# Fitting an antibody to a DUF2147 domain-containing protein

How do you grip a surface that is both oily and charged? Our site on this DUF2147 domain-containing protein sets aromatic rings beside acidic loops and lysines. Burying a ring is usually favorable, but covering a charge or a backbone amide takes away its water, and a binder has to offer something in return.

Here is the target: MRNFLSVFFVLFASVSFAGNPKSKGIAGQWDIKGQNYTAIYQMDAYRGKYYGRLIEYTQAGKTIKGGKEDYFISDVQKSKGGGFIGKFYTPDGKEHKFTLTWKSDTELEAKIDIGGKISVEQWTKRK

And here is our starting antibody Fv: VH: EVQLVESGGGLVQPGGSLRLSCAASGFSLSFRPMSWVRQAPGKGLEWVSVIRGFDRTLYADSVKGRFTISRHNSKNTLYLQMNSLRAEDTAVYYCARGYFGSNVWGQGTTVTVSS VL: DIVMTQSPSFLSASVGDRVTITCRASQGIDSSSLAWYQQKPGKAPKLLIYAADILQSGVPSRFSGSGSGTEFTLTISSLQPEDFATYYCQQREDDGRLTFGQGTKLEIK

Modelled complex:
């Protein structure tokens, strides 16, 4: 007859945010709503950072499809505030500072600094 | 400012080797699709190779097995290792980058393969 | 592989003319994969149009693109002296492979 020792109960004095999406990764597909366009982005994790590629982009009734493994969002990593920071490339090839802030468990707000003017996108997790 | 600058071209004998470099500035070339495109004298543009996300590569049939595309992310530099060179490889070699189309090109570097 | 065929291969025109260059794909392609380039002797190609009909930043509005499926056109509405060059269409496959048309040389009449 085998007897198991009592499980050690260890109390950790830690502050945690139950249900806090700040610890959540951003890999996967996102529905994007911009000022006068919509899109679908794929976010992929690689070596501790996230990289985003375009699945499709729709403006004024025209849909443009992205290329496979053509990443226009790069080096996205967690920020001290619990969101993310990274780089965003506009179609003209210019690089811009980029932040993501959680709005809910499935929603992010993106801010892109285009020459000092902030462009805003709303990201909603797909599926 | 976004810029690409090729180097390493020159005169080489058939069967020889060269390594071309493409230095990028104003952007990180990591995870960006980067291409080599060549143009023989008096001829049109010919795609040679691409390196993409996760460093996956493709080659034109005419260079497959002889050329190797690579990049060194910390040096922000793209490379083309060309081995077993042939007279038909004589061309100006461009590196190019673009999200929807190739909107940044280098000035080109000339490779001449001649006896 | 997809073959891109341009017509005409050579075109002679005068300043002020409207010029149209056609690019035909050997099979249907997504318009978002189609681009047009201008190249002058001794220079790298310059992107004019991407996604078939979107003008690249800094390109004059006299350039326009159109088409879908297997047939695409580049139009120069009023030819200027600096427009005499060779023009290439290009498609990008999903995997990143590029295919160029053979080029159209546009010369002054």
């Amino acid at each position: 007859m085998r007897n198991f020792l009592s499980v050690f109960f260890v109390l950790f004095a830690s502050v945690s945010f139950a249900g806090n999406p700040k610890s959540k990764g951003i890999a996967g597909q996102w529905d994007i709503k911009g000022q006068n366009y919509t899109a679908i982005y794929q976010m992929d994790a690689y070596r501790g950072k996230y990289y985003g590629r375009l699945i499709e982009y729709t403006q004024a009734g025209k849909t443009i499809k992205g290329g496979k493994e053509d990443y226009f969002i790069s080096d996205v990593q967690k920020s001290k505030g619990g969101g993310f920071i990274g780089k965003f490339y506009t179609p003209d090839g210019k690089e811009h500072k980029f932040t993501l802030t959680w709005k809910s468990d499935t929603e992010l707000e993106a801010k892109i600094d285009i020459g000092g003017k902030i462009s805003v996108e709303q990201w909603t997790k797909r599926k | 400012e976004v810029q690409l600058v090729e180097s390493g071209g020159g005169l080489v004998q058939p069967g020889g080797s060269l390594r071309l470099s493409c230095a990028a500035s104003g952007f990180s070339l990591s995870f960006r699709p980067m291409s080599w495109v060549r143009q023989a004298p008096g001829k049109g543009l010919e795609w040679v190779s691409v390196i993409r996300g996760f460093d996956r590569t493709l080659y034109a049939d005419s260079v497959k097995g002889r050329f190797t595309i690579s990049r060194h992310n910390s040096k922000n530099t793209l490379y083309l290792q060309m081995n077993s060179l042939r007279a038909e490889d004589t061309a100006v070699y461009y590196c190019a980058r673009g999200y929807f189309g190739s909107n940044v090109w280098g000035q080109g570097t000339t490779v001449t393969v001649s006896s | 592989d997809i073959v891109m065929t341009q017509s005409p291969s050579f075109l002679s025109a005068s300043v002020g003319d409207r010029v149209t260059i056609t690019c035909r794909a050997s099979q249907g392609i997504d318009s978002s994969s189609l681009a047009w380039y201008q190249q002058k002797p001794g220079k790298a190609p310059k992107l004019l149009i991407y996604a078939a009909d979107i003008l690249q930043s800094g390109v004059p509005s006299r350039f326009s693109g159109s088409g879908s499926g297997t047939e695409f056109t580049l139009t120069i509405s009023s030819l200027q002296p600096e427009d005499f060059a060779t023009y290439y269409c290009q498609q990008r496959e999903d995997d990143g492979r590029l295919t160029f048309g053979q080029g159209t040389k546009l010369e002054i009449k």

Every structure you will meet is a model, and every effect on binding is computed rather than measured. Numbering runs sequentially along each chain. I call the antibody's residues heavy or light, so any residue without that label is the target's. Each mutant is built on, and compared with, the best design so far, which I call the reference.

## 1. Heavy G98M

In the model, the heavy G98M variant seems to bind more strongly than the reference, our starting design. Neither glycine nor methionine keeps in touch with the target from this spot in CDR-H3. Its neighbors change, though: heavy R97 gains a hydrogen bond to the backbone of D92, and heavy Y99 settles against P91. Perhaps replacing a flexible glycine shapes the loop. We carry the methionine forward.

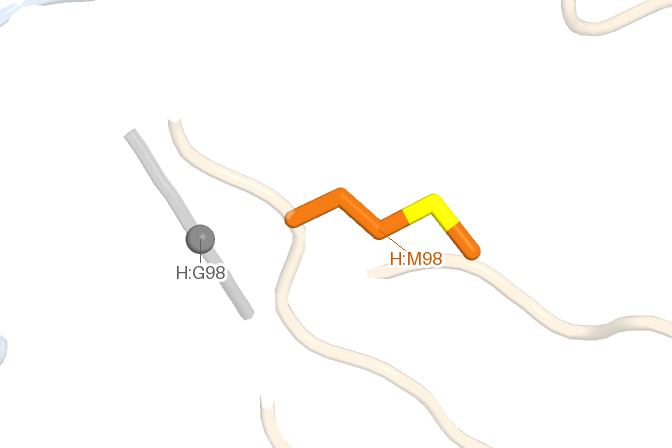
Heavy G98M, with the old side chain gray and the new one orange; target residues, blue elsewhere, are too distant to draw. Only one of the repeated predictions is pictured each time, with dashes for its possible hydrogen bonds; the text counts only contacts that most of the models share.

## 2. Heavy R32L+G53S+Y99F

Heavy R32L+G53S+Y99F versus the reference: stronger, by prediction. In CDR-H1, leucine keeps arginine's contact with Y89 and adds G93. In CDR-H2, serine rests on Y71, which glycine only grazes. In CDR-H3, phenylalanine reaches F72 as well as P91. Meanwhile, heavy F31 gains F72, I73 and Y89. Fuller burial of the target's rings is a plausible reason, though we cannot credit any single edit. This becomes the reference.

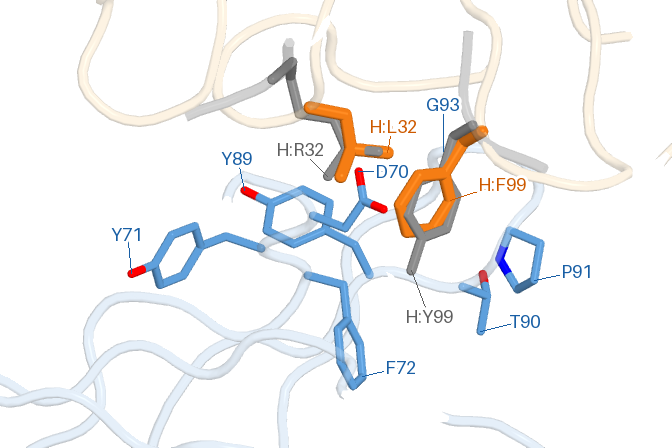
Heavy Y99F and R32L, with target Y71, F72, Y89, P91 and G93.

## 3. Heavy S28V+F31T+R56A

The heavy S28V+F31T+R56A mutant is expected to bind far less avidly than the reference. Heavy F31 lies among Y51, Y71, F72, I73, S74 and Y89, and the small threonine retains only Y51. Alanine gives up the salt bridge from heavy R56 to E69. Valine finds K87 as the antibody shifts, but that apparently cannot repay the lost packing and charge pairing.

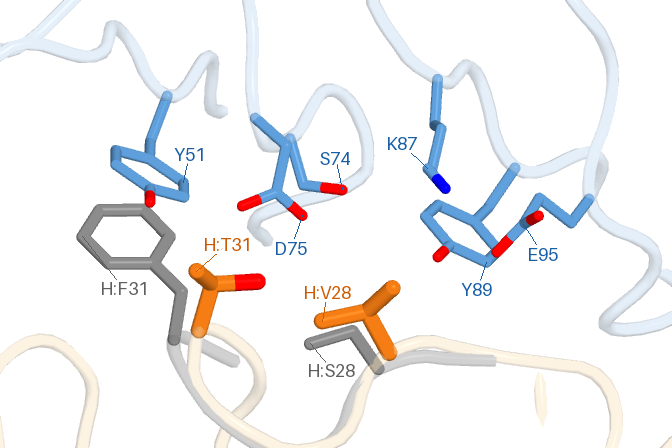
Heavy F31T and S28V near target Y51, K87 and Y89, with the old binder overlaid on the new pose.

## 4. Heavy R97N+S102Y + light D95E

Our model suggests that heavy R97N+S102Y + light D95E greatly hinders recognition. Heavy R97 hydrogen-bonds to the backbone of P91 and D92, while the shorter asparagine makes no lasting contact. Tyrosine bonds to the D92 backbone, but sacrifices the bond from heavy S102 to P91. The light edit loses just a glancing touch on E69. A disturbed hold on the P91 loop may be the cost.

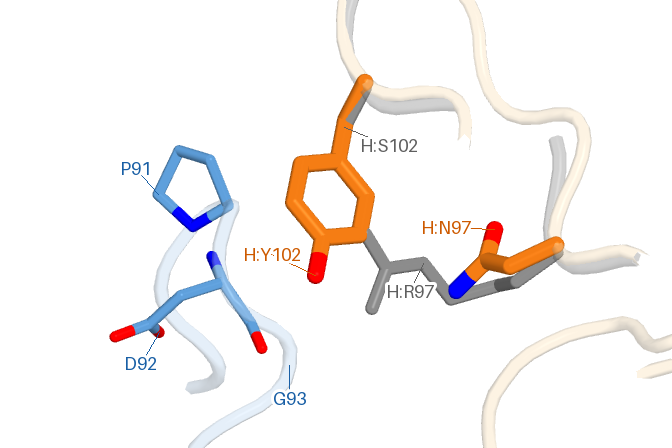
Heavy S102Y and R97N near target P91, D92 and G93, with the old binder overlaid.

## 5. Heavy S102A + light S32G+D94Y

The heavy S102A + light S32G+D94Y variant seems, computationally, to bind much less strongly than the reference. Both serines hydrogen-bond to target backbone, heavy S102 at P91 and light S32 at K65, and those bonds disappear. Heavy R97 also lets go of D92. The new tyrosine adds G67 and a backbone bond with K68, seemingly too little to compensate.

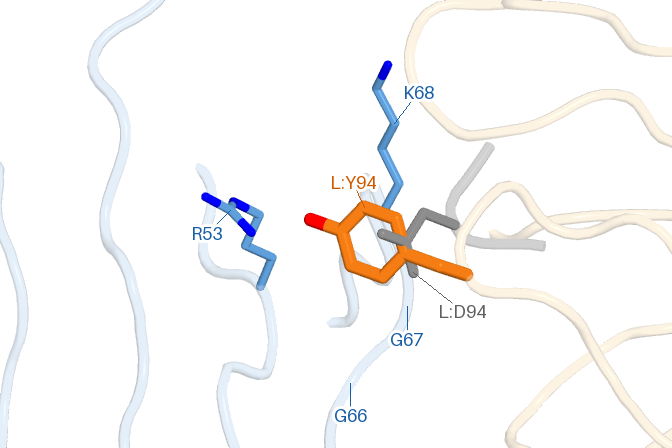
Light D94Y beside target G66, G67 and K68.

## 6. Heavy F31I+L32F+S53W

Heavy F31I+L32F+S53W against the reference: predicted to be weaker. Isoleucine keeps Y71, F72 and Y89 but loses Y51, I73 and S74. Tryptophan extends beyond Y71 to Y51 and S74, while phenylalanine has the same partners as the leucine it replaces. The antibody moves, parting heavy F54 from Y71 and heavy R97 from the P91 backbone. The added bulk may be displacing useful contacts.

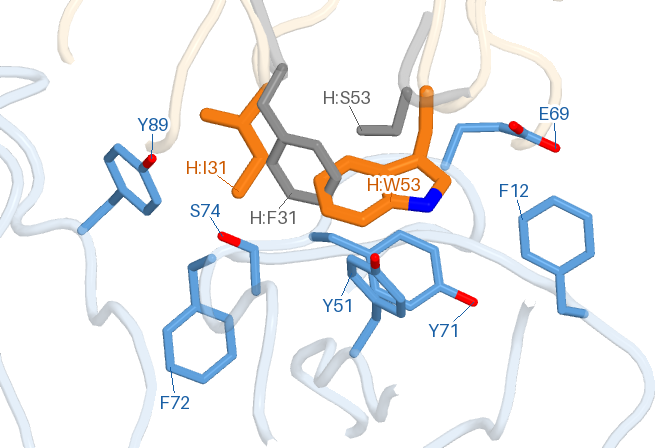
Heavy F31I and S53W among target Y51, Y71, F72 and Y89, with the old binder overlaid.

## 7. Heavy F31R + light S32D+D94Q

By our calculation, heavy F31R + light S32D+D94Q should bind far less avidly than the reference. Arginine trades the aromatic patch for a salt bridge with D75, and heavy L32 loses Y89 and G93. The edited light residues still hold K65 and K68, and even add contacts. I infer that the new charge pair is a poor substitute for nonpolar packing.

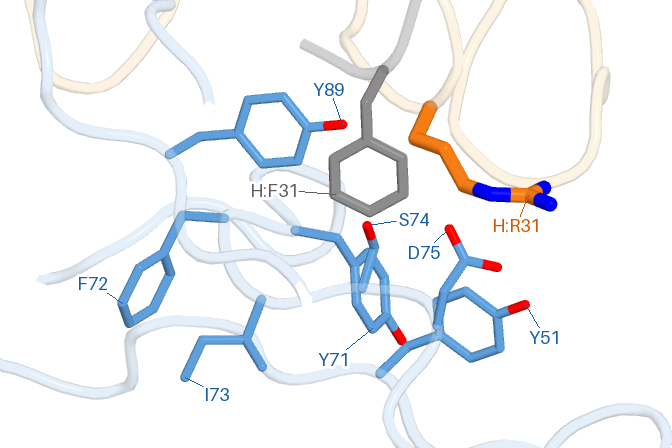
Heavy F31R with target Y51, Y71, D75 and Y89.

## 8. Heavy S53G+F99Y

Our model suggests that heavy S53G+F99Y sharply impairs recognition. These edits restore starting residues while keeping heavy L32. Glycine loses Y71 and merely brushes E69; tyrosine keeps F72 but exchanges P91 for D70 and Y89. The antibody shifts, and heavy F31 loses F72 and I73. So in this background, the serine, the phenylalanine or both appear to matter.

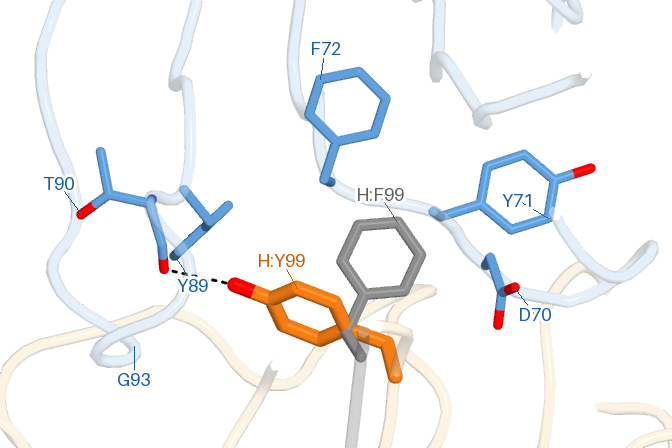
Heavy F99Y near target D70, F72 and Y89, with the old binder overlaid.

## 9. Heavy F31L + light S32L+R92H

It seems from the prediction that heavy F31L + light S32L+R92H binds far less strongly than the reference. In a shifted complex, heavy L31 touches only Y51. Light L32 loses serine's bond to the K65 backbone. Histidine, shorter than arginine and mostly neutral, drops the salt bridge from light R92 to D70. Any of these losses could contribute.

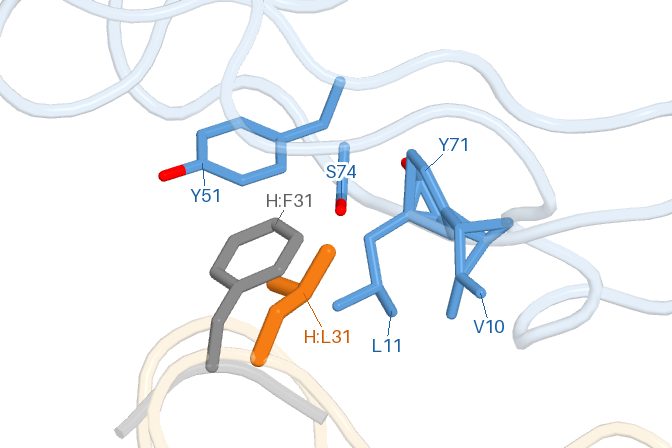
Heavy F31L near target Y51, Y71 and S74, with the old binder overlaid.

## 10. Heavy F31Q+F100K

Heavy F31Q+F100K versus the reference: much weaker in the model. Glutamine holds on to just Y51 and S74. Heavy F100 nestles against L54, I64, G66 and D70, whereas lysine only skims G66, G67 and D70, forming no salt bridge. Flexible polar side chains probably cover these oily surfaces poorly.

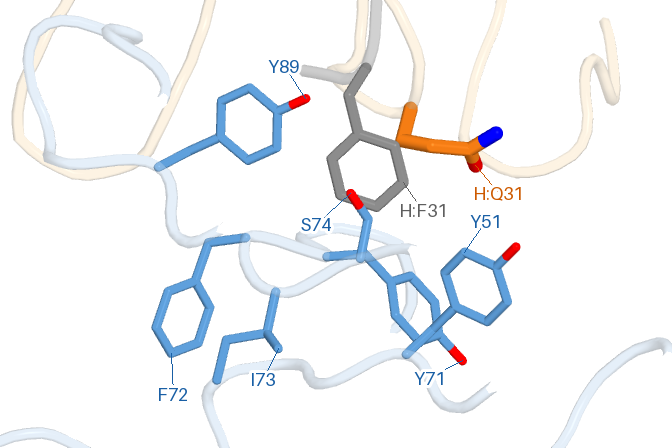
Heavy F31Q with target Y51, Y71, S74 and Y89.

## 11. Heavy F31I+S102K

The heavy F31I+S102K mutant is predicted to bind less avidly than the reference. Isoleucine preserves much of the ring's packing but misses F72 and I73. Lysine stays against P91 without serine's backbone hydrogen bond. Heavy F99 gains Y89 and G93, and heavy F100 gains F72, which may cushion the loss.

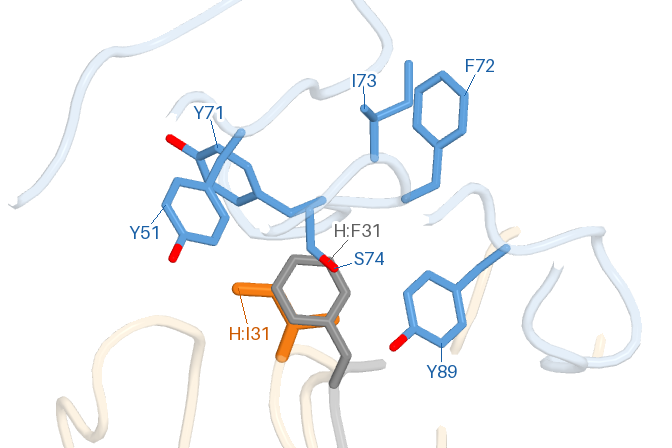
Heavy F31I with target Y51, Y71, F72, I73 and Y89.

## 12. Heavy F31S+R56Y+F100L

Our model suggests that heavy F31S+R56Y+F100L hinders recognition. Serine scarcely reaches S74, and tyrosine loses the salt bridge to E69. Leucine leaves L54 and I64, but finds F72, Y89 and P91, with a backbone hydrogen bond to D70. That repacking might explain why so many lost contacts do not cost more.

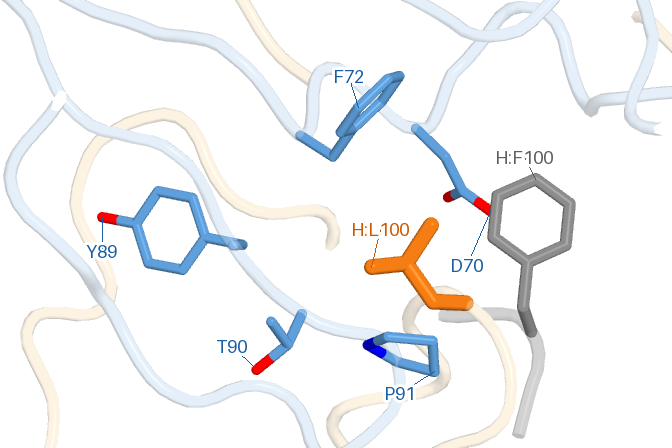
Heavy F100L near target D70, F72, Y89 and P91, with the old binder overlaid.

## 13. Heavy F31Y + light D53Y+I54Y

As modelled, heavy F31Y + light D53Y+I54Y seems to bind less strongly than the reference. Heavy Y31 hydrogen-bonds to D44 and meets Y46, but leaves F72, I73, S74 and Y89 as the antibody moves. In CDR-L2, light Y53 forfeits the salt bridge to K62, and light Y54 retains only I64. The new hydrogen bond apparently cannot cover those losses.

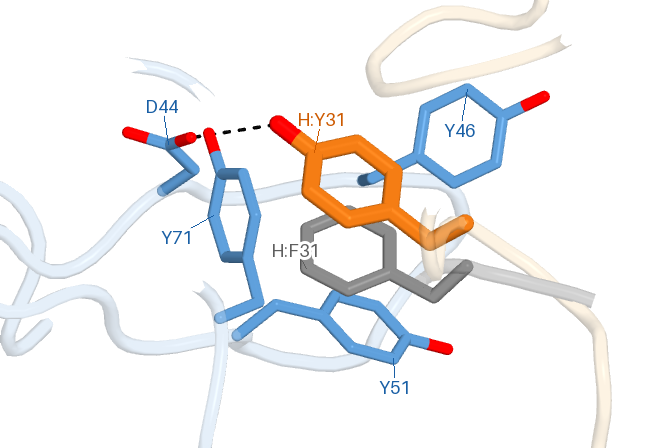
Heavy F31Y near target D44, Y46, Y51 and Y71, with the old binder overlaid.

## 14. Heavy F27L+F54Y

Heavy F27L+F54Y against the reference: stronger predicted binding. Leucine sits on Y89, where heavy F27 meets G93 and K94. Tyrosine keeps Y46 but releases Y51 and Y71. The antibody resettles, and heavy F31 trades F72, I73 and S74 for Y46. Notice that heavy S28 now hydrogen-bonds to D75 and, through backbone, to Y89. The benefit may come from this new seating as a whole. We keep both edits.

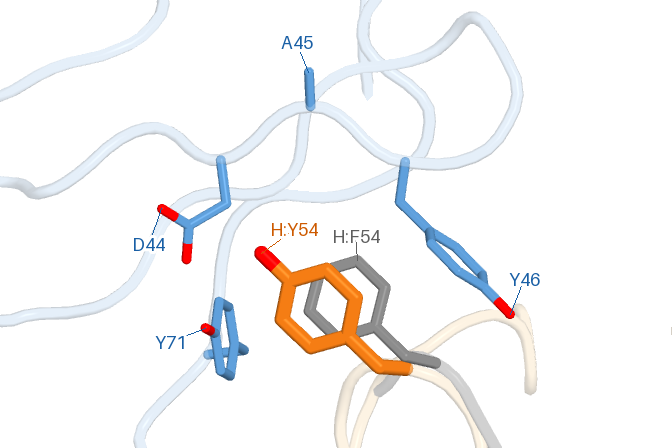
Heavy F54Y near target D44, Y46 and Y71, with the old binder overlaid.

## 15. Heavy F31L + light Q56F

The heavy F31L + light Q56F mutant is expected to bind far less avidly than the new reference. Leucine touches Y46, Y51 and Y71, just as the ring does, so its partners explain little. Phenylalanine lies against P91 and D92 but cannot make the hydrogen bond from light Q56 to the P91 backbone. Light Y50 also leaves P91, and heavy D55 loses its bond to Y46. The missing polar contacts may be responsible, though leucine could also fit less snugly.

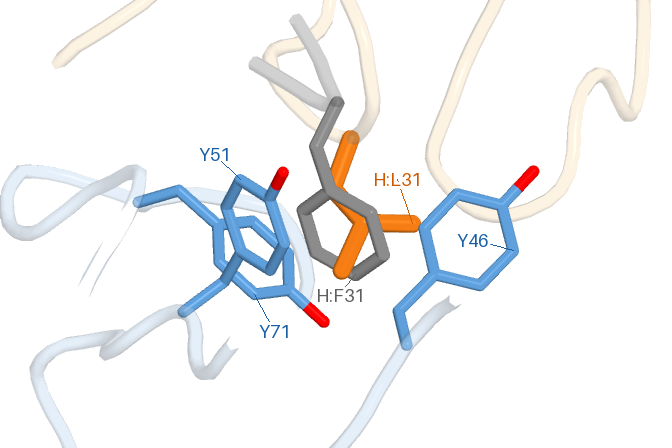
Heavy F31L with target Y46, Y51 and Y71.

## What this target asks of a binder

Our best design is mutant 14, carrying heavy F27L+R32L+G53S+F54Y+G98M+Y99F. It is predicted to bind far better than the start, with a confidently modelled interface.

Here is its sequence: VH: EVQLVESGGGLVQPGGSLRLSCAASGLSLSFLPMSWVRQAPGKGLEWVSVIRSYDRTLYADSVKGRFTISRHNSKNTLYLQMNSLRAEDTAVYYCARMFFGSNVWGQGTTVTVSS VL: DIVMTQSPSFLSASVGDRVTITCRASQGIDSSSLAWYQQKPGKAPKLLIYAADILQSGVPSRFSGSGSGTEFTLTISSLQPEDFATYYCQQREDDGRLTFGQGTKLEIK

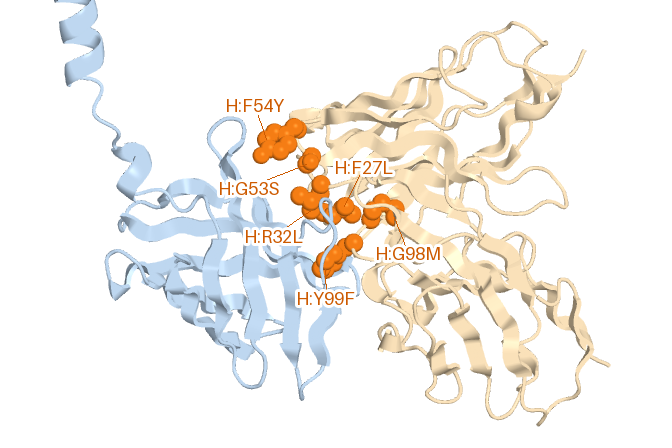
The final complex, with the target pale blue, the binder pale orange and the changed side chains as orange spheres.

So what do the predictions favor? First, nonpolar cover for the oily patches: phenylalanine at heavy 31 against Y46, Y51 and Y71, at heavy 99 against F72 and P91, and at heavy 100 against L54 and I64, with leucines at heavy 27 and 32 on Y89. The favored combination also puts a small serine at heavy 53 and tyrosine at heavy 54. Methionine at heavy 98, the only edit tested alone, seems to help indirectly.

Second, they favor a partner for the polar groups. Heavy R56 pairs with E69, light R92 with D70, and light D53 with K62. Heavy S28 hydrogen-bonds to D75, light S32 to the K65 backbone, and heavy N103 and light Q56 to the P91 backbone.

Finally, they argue against replacing heavy F31, since every mutant that does so falls behind, although always alongside other edits. With the same caution, they disfavor crowding heavy 32 and 53 with large rings, and giving up salt bridges or backbone hydrogen bonds for extra bulk.